# Side-chain substitutions in a minibinder against a UTRA domain protein

A tyrosine lies in a loop near the end of the target chain, just past a strand whose backbone is open to pairing. The target is a UTRA domain-containing protein from an unclassified Actinomadura, possibly a single domain of it, and the binder has 65 residues. All structures and binding outcomes here are computed predictions, not measurements.

Target sequence: MVRRARPAEVAETLGLPAGEPNCLVRRRRLLASGIPVRLNASWFPLDIAGGTVLEEEAPVIVGGVKTALAELGYPQVTAREHITPSRLPTDAEALALEISPERTVMEIMHVGRTAEGKAVEVTITVAPAHYLVAEYEFPLA

Starting binder: MSETVDLGDKTVEKNRRAVIIRYKKSGIIIRFYAREPILTYIFRALEEGNAPPYVALVIKYVLNR

The predicted pose of the binder on its target:
């Protein structure tokens, strides 16, 4: 549970007015063998999520965030993602991911909407662009 | 030594240099070359059905080519 000033893009996406804090944020740092591999920040309108299981500090929401929102009356039926395949991390991101500031990250902004088109979740995922080479073969004839 | 899991529609193998996905029906093979601990991270994530973001993007590109 954390209430914080939200990025302007998140507020606009959720259709929330500027000014006082009106979002609940849930942050997570995922580790693989002790190595940070992902940062998640999930933003919810406070009038939907405040005082609910989503505000609890517990590390796991049973059934996941989308199920929890559905049980509160906000089932999500569509999602849209904006993918930034490569950008430099912010200083806070580099610190949290334990990477040098010149190592790029991938950002995914996920927006979940109800059947009525109401945006009820914005989740921002930031992951290091692990240095890897992908190879595949395909026929030309 | 290598380790392989069968996920039904595909197999996923990890050896010292790569994680290799073999799609049974199409015959498509995707190889991800990286260093440890990244290879193990990729392998375990694929085993759990939750490809890491960068890996998932590559898979989508290859399968939709």

That tyrosine is target Y136, and the binder's Y61, V62 and R65 gather around it. On the binder's fourth strand, R31 and Y33 make backbone hydrogen bonds with target E135 and V133. Its first helix meets target A32, I35 and V37, and its second crosses R38, M106, L132 and A134.

Each round modifies the reference, the best design so far, which is initially the starting binder. Substitutions are always in the binder.

## Round 1: position 57

Should L to N at position 57 be adopted, the target is predicted to be held far more weakly. L57, on the second helix, rests against target M106, while the variant cannot be placed reliably. A polar amide is probably a poor partner for the nonpolar methionine. L57 stays.

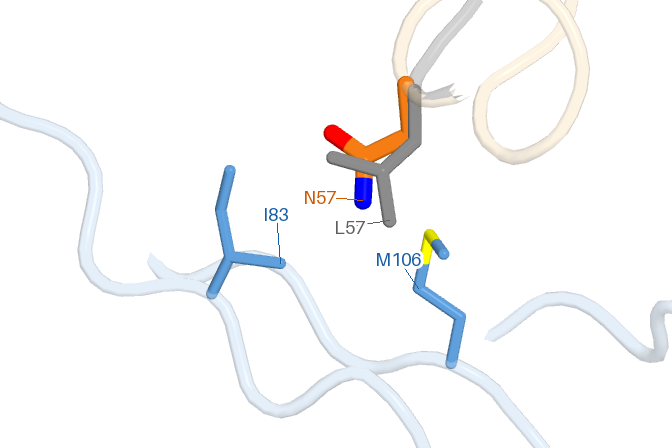
L to N at position 57 near target I83 and M106, with the old side chain gray, the new one orange and target residues blue. In every panel, a dashed line is a polar contact in that particular model; the text goes by what most predictions agree on, which may be fewer bonds.

## Round 2: position 62

Due to V to F at position 62, the predicted interaction is undermined. Either side chain touches target Y136. With phenylalanine, binder I28 also reaches Y136, P53 meets target A127, and R31 gains a salt bridge to target E137. However, binder Y61 and R65 stop packing against Y136, and R65 leaves target F138. The larger ring seems to displace its neighbours, so V62 stays.

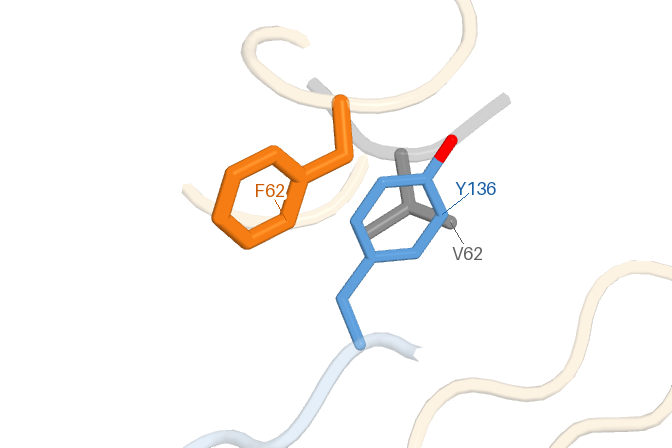
V to F at position 62, beside target Y136.

## Round 3: positions 57 and 60

L to F at position 57 and K to R at position 60 together have a predicted consequence for complex formation: a gain. F57 keeps the leucine's contact with target M106 and extends to I83 and P85, plausibly covering more nonpolar surface. R60 grazes target I83, where the lysine had no steady partner, and binder P53 picks up target A127. Neither substitution can be credited alone, and both enter the reference.

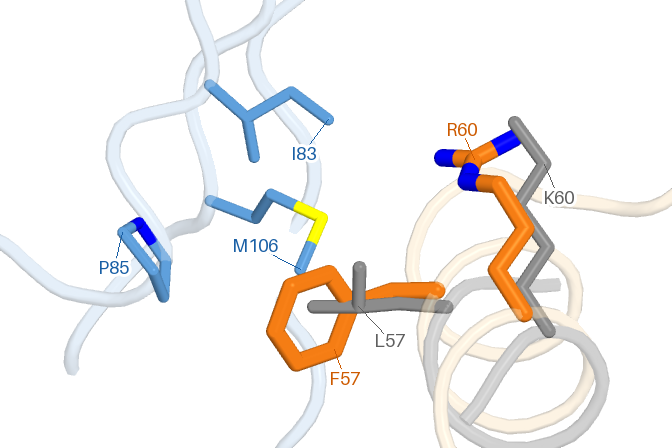
L to F at position 57 and K to R at position 60, with target I83, P85 and M106.

## Round 4: positions 34 and 41

A to P at position 34 with Y to F at position 41 yields a binder predicted to grip far less firmly, with no dependable bound arrangement. In the reference, loop residue A34 touches target L132, and Y41 on the first helix lies over target L30, A32 and V37. Proline may restrict the loop, or the lost hydroxyl may matter. Both are dropped.

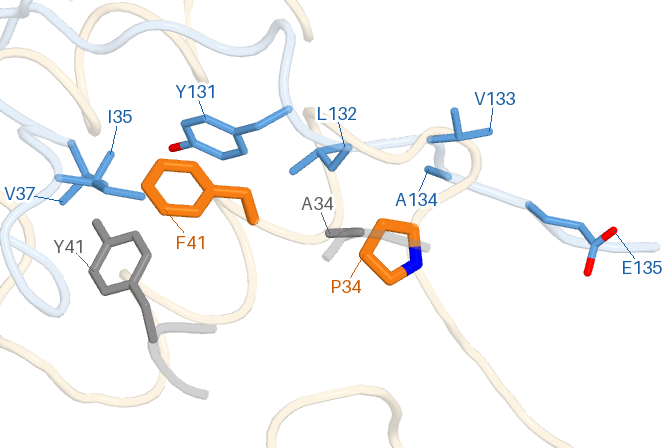
A to P at position 34 and Y to F at position 41, overlaid on the earlier pose with target I35, V37 and Y131 through E135.

## Round 5: position 37

If P to V at position 37 is adopted, the modelled hold becomes much weaker. P37, early in the first helix, fits against target A32, S33 and I35, whereas the variant finds no trustworthy placement. Valine is also nonpolar, so its branched shape or an effect on the helix may be responsible. P37 stays.

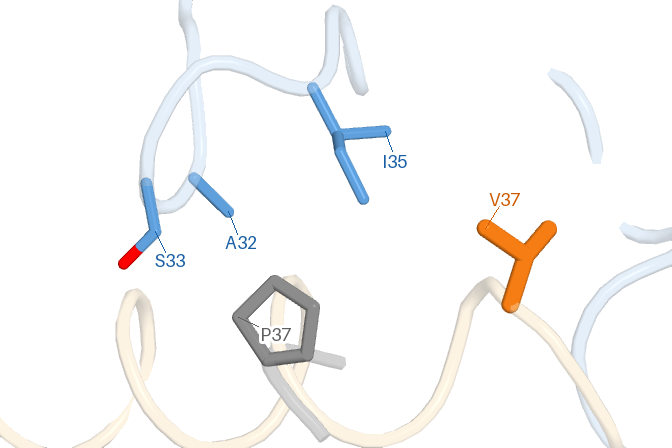
P to V at position 37, overlaid on the earlier pose with target A32, S33 and I35.

## Round 6: positions 37 and 61

With P to E at position 37 and Y to L at position 61, the predicted interaction is essentially undisturbed. E37 keeps target S33 and I35 but not A32. L61 loses the tyrosine's contact with target Y136, and binder R65 loses its hydrogen bond there. In possible compensation, binder I38 reaches target I35 and Y41 hydrogen-bonds to target R38. Proline is evidently replaceable in this combination, perhaps because flexible glutamate can point its charge toward solvent. Neither substitution is kept.

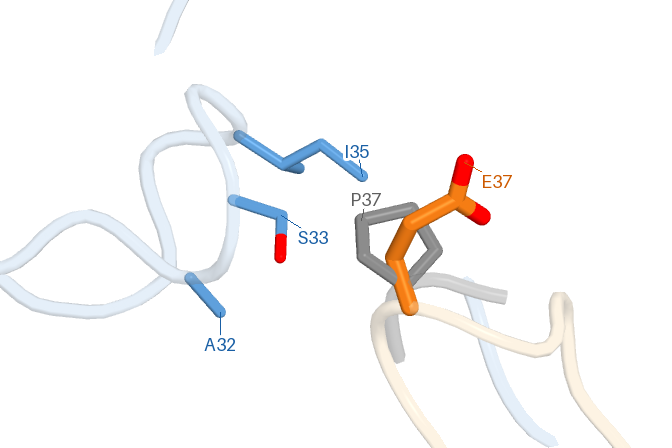
P to E at position 37, with target A32, S33 and I35.

## Round 7: positions 31 and 41

For R to K at position 31 with Y to S at position 41, the computed consequence is a large loss, leaving no credible complex. R31 pairs with target E135 through both its backbone and a salt bridge. Lysine keeps the charge but lacks arginine's forked hydrogen-bonding tip, while serine is too short to cover target L30, A32 and V37 as Y41 does. Either could be the cause, and both are dropped.

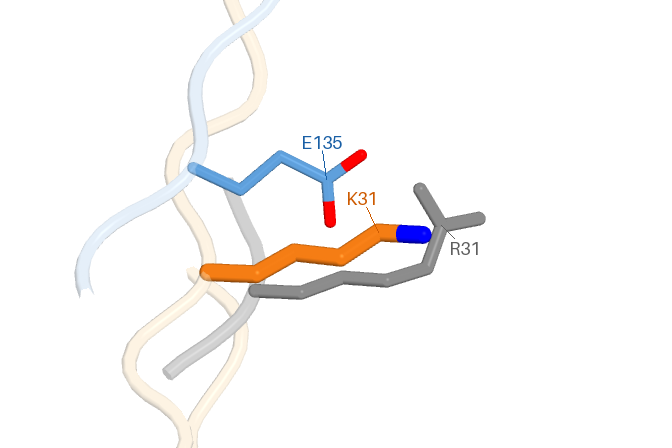
R to K at position 31, beside target E135.

## Round 8: position 37

P to F at position 37 gives a binder expected to grip far less firmly than the reference. No convincing complex emerges. The space against target A32, S33 and I35 accepts proline and, in round 6, glutamate, but may be unable to accommodate a rigid ring or a branch close to the backbone. P37 stays.

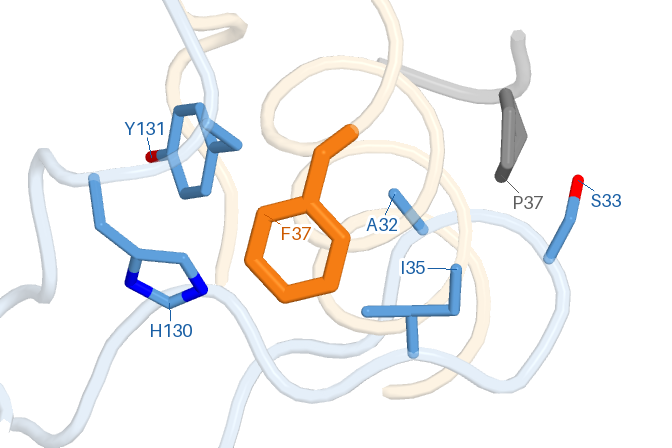
P to F at position 37, overlaid on the earlier pose with target A32, S33, I35, H130 and Y131.

## Round 9: position 57

Should F to I at position 57 be adopted, the target is predicted to be held about equally tightly. Isoleucine keeps target M106 but gives up I83 and P85. Nonpolar contact with the methionine therefore looks more important than the ring's reach, which cautions against crediting round 3 to F57 alone. The reference keeps F57.

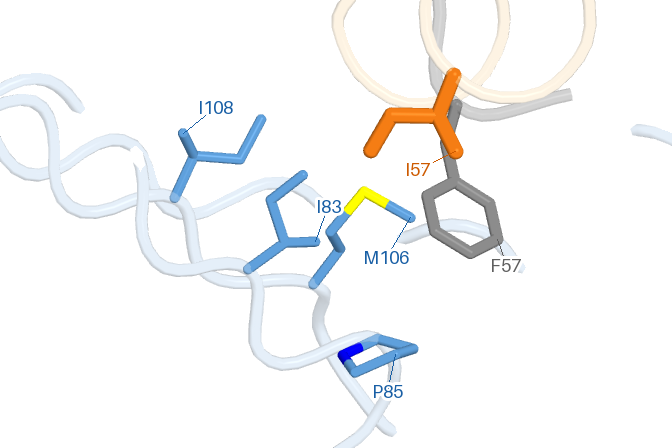
F to I at position 57, with target I83, P85, M106 and I108.

## Round 10: position 57

Due to F to S at position 57, the predicted interaction is severely undermined. The contacts with target I83, P85 and M106 give way to an uncertain placement. Serine and asparagine both fare badly where leucine, isoleucine and phenylalanine are accepted, suggesting that this patch needs a sizeable hydrophobic side chain. F57 stays.

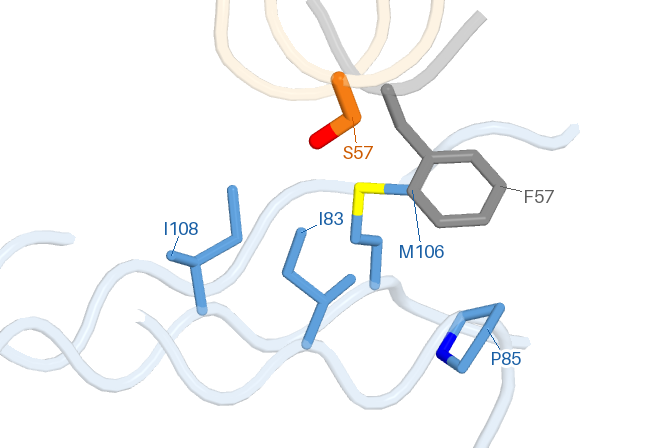
F to S at position 57, with target I83, P85, M106 and I108.

## Round 11: position 65

R to Y at position 65 has this predicted consequence for complex formation: no real difference. The terminal arginine hydrogen-bonds to target Y136 and lies against Y136 and F138, while tyrosine finds no lasting partner. Contacts at a mobile chain end may contribute little, so their loss probably does not explain round 2 by itself. R65 stays.

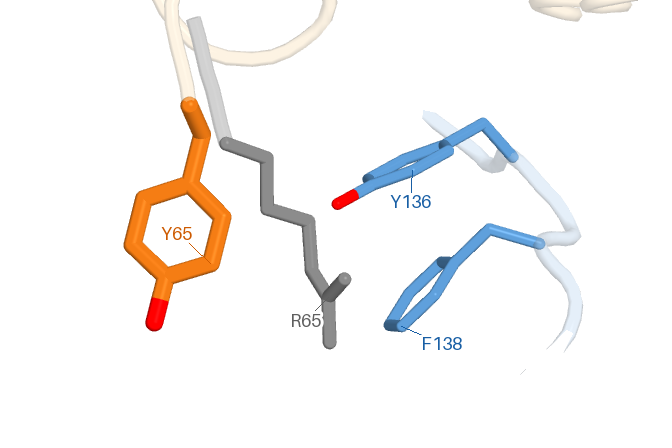
R to Y at position 65, with target Y136 and F138.

## Round 12: positions 53 and 60

P to A at position 53 with R to E at position 60 yields a binder whose modelled grip is far weaker, with no reliable position on the target. P53, early in the second helix, sits against target R38 and A127, and R60 only brushes target I83. Alanine removes a rigid ring, and glutamate brings negative charge near target E81. Their effects cannot be separated, and both are dropped.

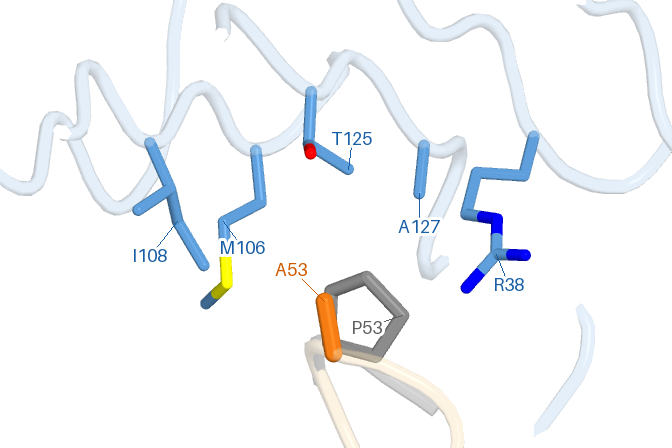
P to A at position 53, with target R38, M106, I108, T125 and A127.

## Round 13: position 42

If I to V at position 42 is adopted, the target is predicted to be held more tightly. On the first helix, isoleucine only skims target L132, yet the smaller valine settles against it. Binder I38 also gains L132 as A34 loosens its contact there, and binder Y54 loses target M106 while gaining A134. Removing a methyl group may let the helix seat more closely. V42 enters the reference.

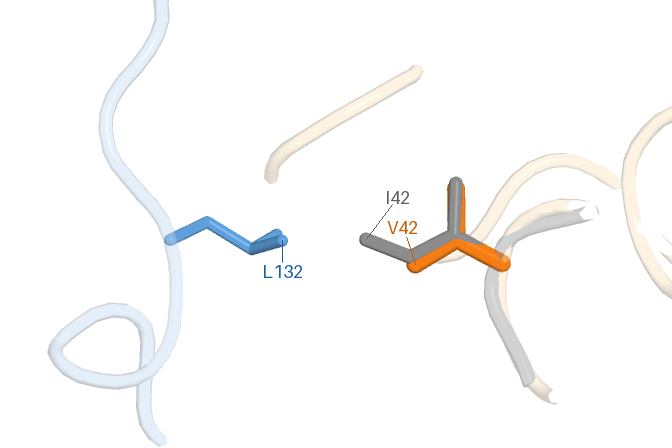
I to V at position 42, beside target L132.

## Round 14: position 61

Owing to Y to F at position 61, the computed interaction is sharply undermined, and the binder's placement becomes uncertain. Y61 leans against target Y136, and phenylalanine lacks only its hydroxyl. The contacts do not explain this result, especially as leucine was tolerated in round 6. Y61 stays.

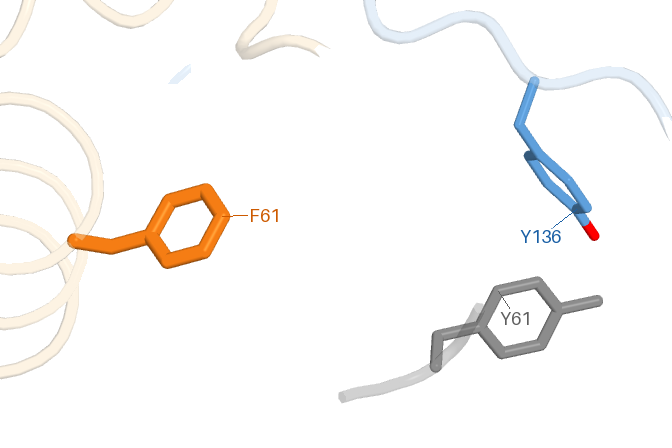
Y to F at position 61, overlaid on the earlier pose with target Y136.

## Round 15: position 60

For R to H at position 60, the predicted consequence is a large loss, with no well-defined complex. R60's glancing contact with target I83 hardly accounts for this. Histidine is shorter and mostly uncharged, so a long, positive side chain near target E81 may be what matters. That would fit both the starting lysine and the glutamate of round 12. R60 stays.

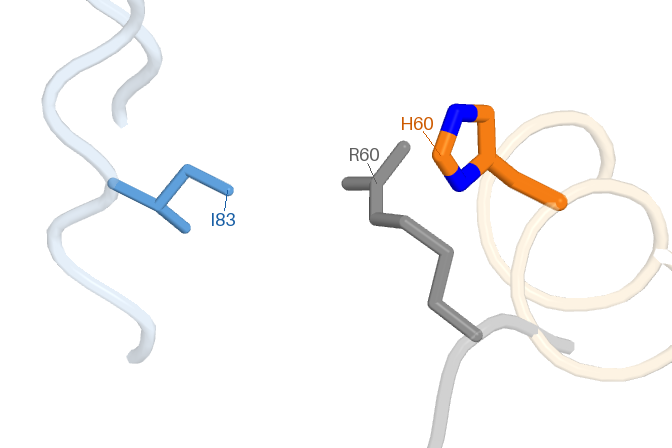
R to H at position 60, overlaid on the earlier pose with target I83.

## Round 16: position 34

A to G at position 34 yields a binder predicted to grip more firmly than the reference. Both residues make only faint contact with target Y131 and L132. The gains lie nearby, where binder F32 reaches target L132 and binder I38 reaches target I35. Glycine may free the loop so that strand and helix both fit better, consistent with the poor showing of the proline-containing pair in round 4. G34 enters the reference.

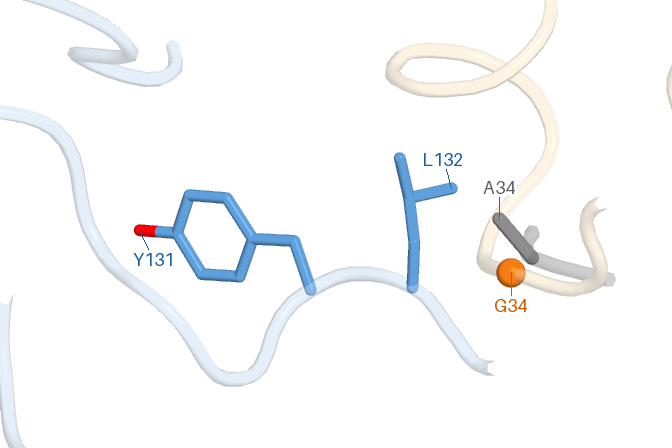
A to G at position 34, with target Y131 and L132.

## Round 17: positions 38 and 58

Should I to L at position 38 and V to A at position 58 be adopted, the expected hold is weaker. L38 keeps target I35 and Y131 but loses L132. A58 scarcely reaches target A134, which valine contacts well. Both changes thin the nonpolar packing, so either may contribute, and neither is kept.

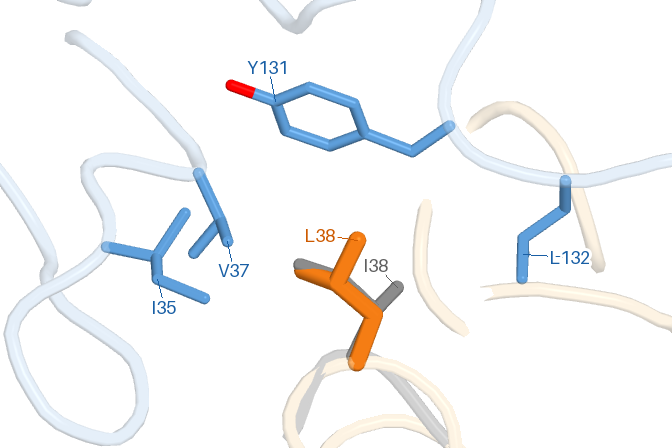
I to L at position 38, with target I35, V37, Y131 and L132.

## Round 18: position 61

With Y to L at position 61, the predicted interaction is largely undisturbed, although leucine makes no steady contact with the target. As in round 6, the ring's contact with target Y136 appears dispensable, leaving the phenylalanine result unexplained. Y61 stays.

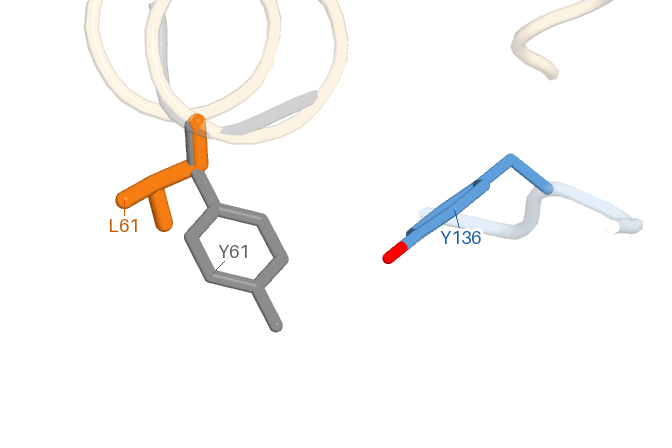
Y to L at position 61, beside target Y136.

## The resulting design

The best design is the reference from round 16. It carries A to G at position 34, I to V at position 42, L to F at position 57 and K to R at position 60. It is predicted to bind far better than the start, with a confidently modelled interface in which binder R60 forms a salt bridge with target E81.

Final binder: MSETVDLGDKTVEKNRRAVIIRYKKSGIIIRFYGREPILTYVFRALEEGNAPPYVAFVIRYVLNR

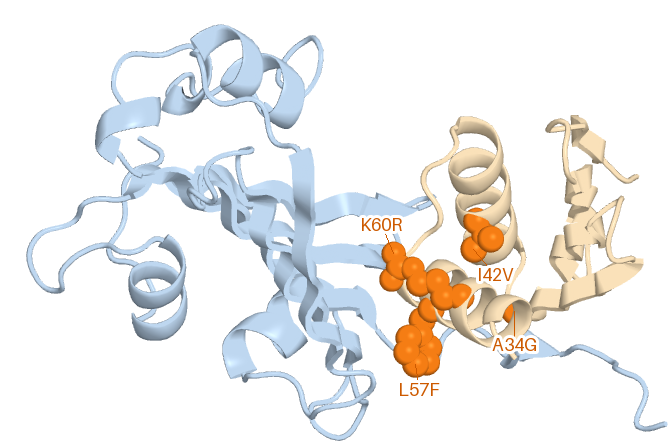
The whole final complex, with the target pale blue, the binder pale orange and side chains that differ from the start as orange spheres.

## What this target wants from a binder

The predictions favor a binder strand paired with target V133 and E135, with R31 and Y33 also engaging the E135 side chain. Beside it, they favor close nonpolar packing over target L132 and A134, supplied by binder F32, I38, V42, Y54 and V58, with glycine at loop position 34.

At binder position 57, they favor a substantial hydrophobic residue against target M106, and at position 60 a long, positive one near target E81. Binder Y41, over target L30, A32 and V37, and P53, against target R38, I108 and A127, are sensible to retain, although they and R31 were changed only in pairs. Around target Y136, compact valine is preferred at binder position 62, while the contacts from positions 61 and 65 seem optional.

The predictions argue against asparagine or serine at binder position 57, histidine at 60, valine or phenylalanine at 37, and phenylalanine at 61 or 62. In the packed centre of this interface, they favor side chains that let their neighbours fit, even when that means choosing a smaller one.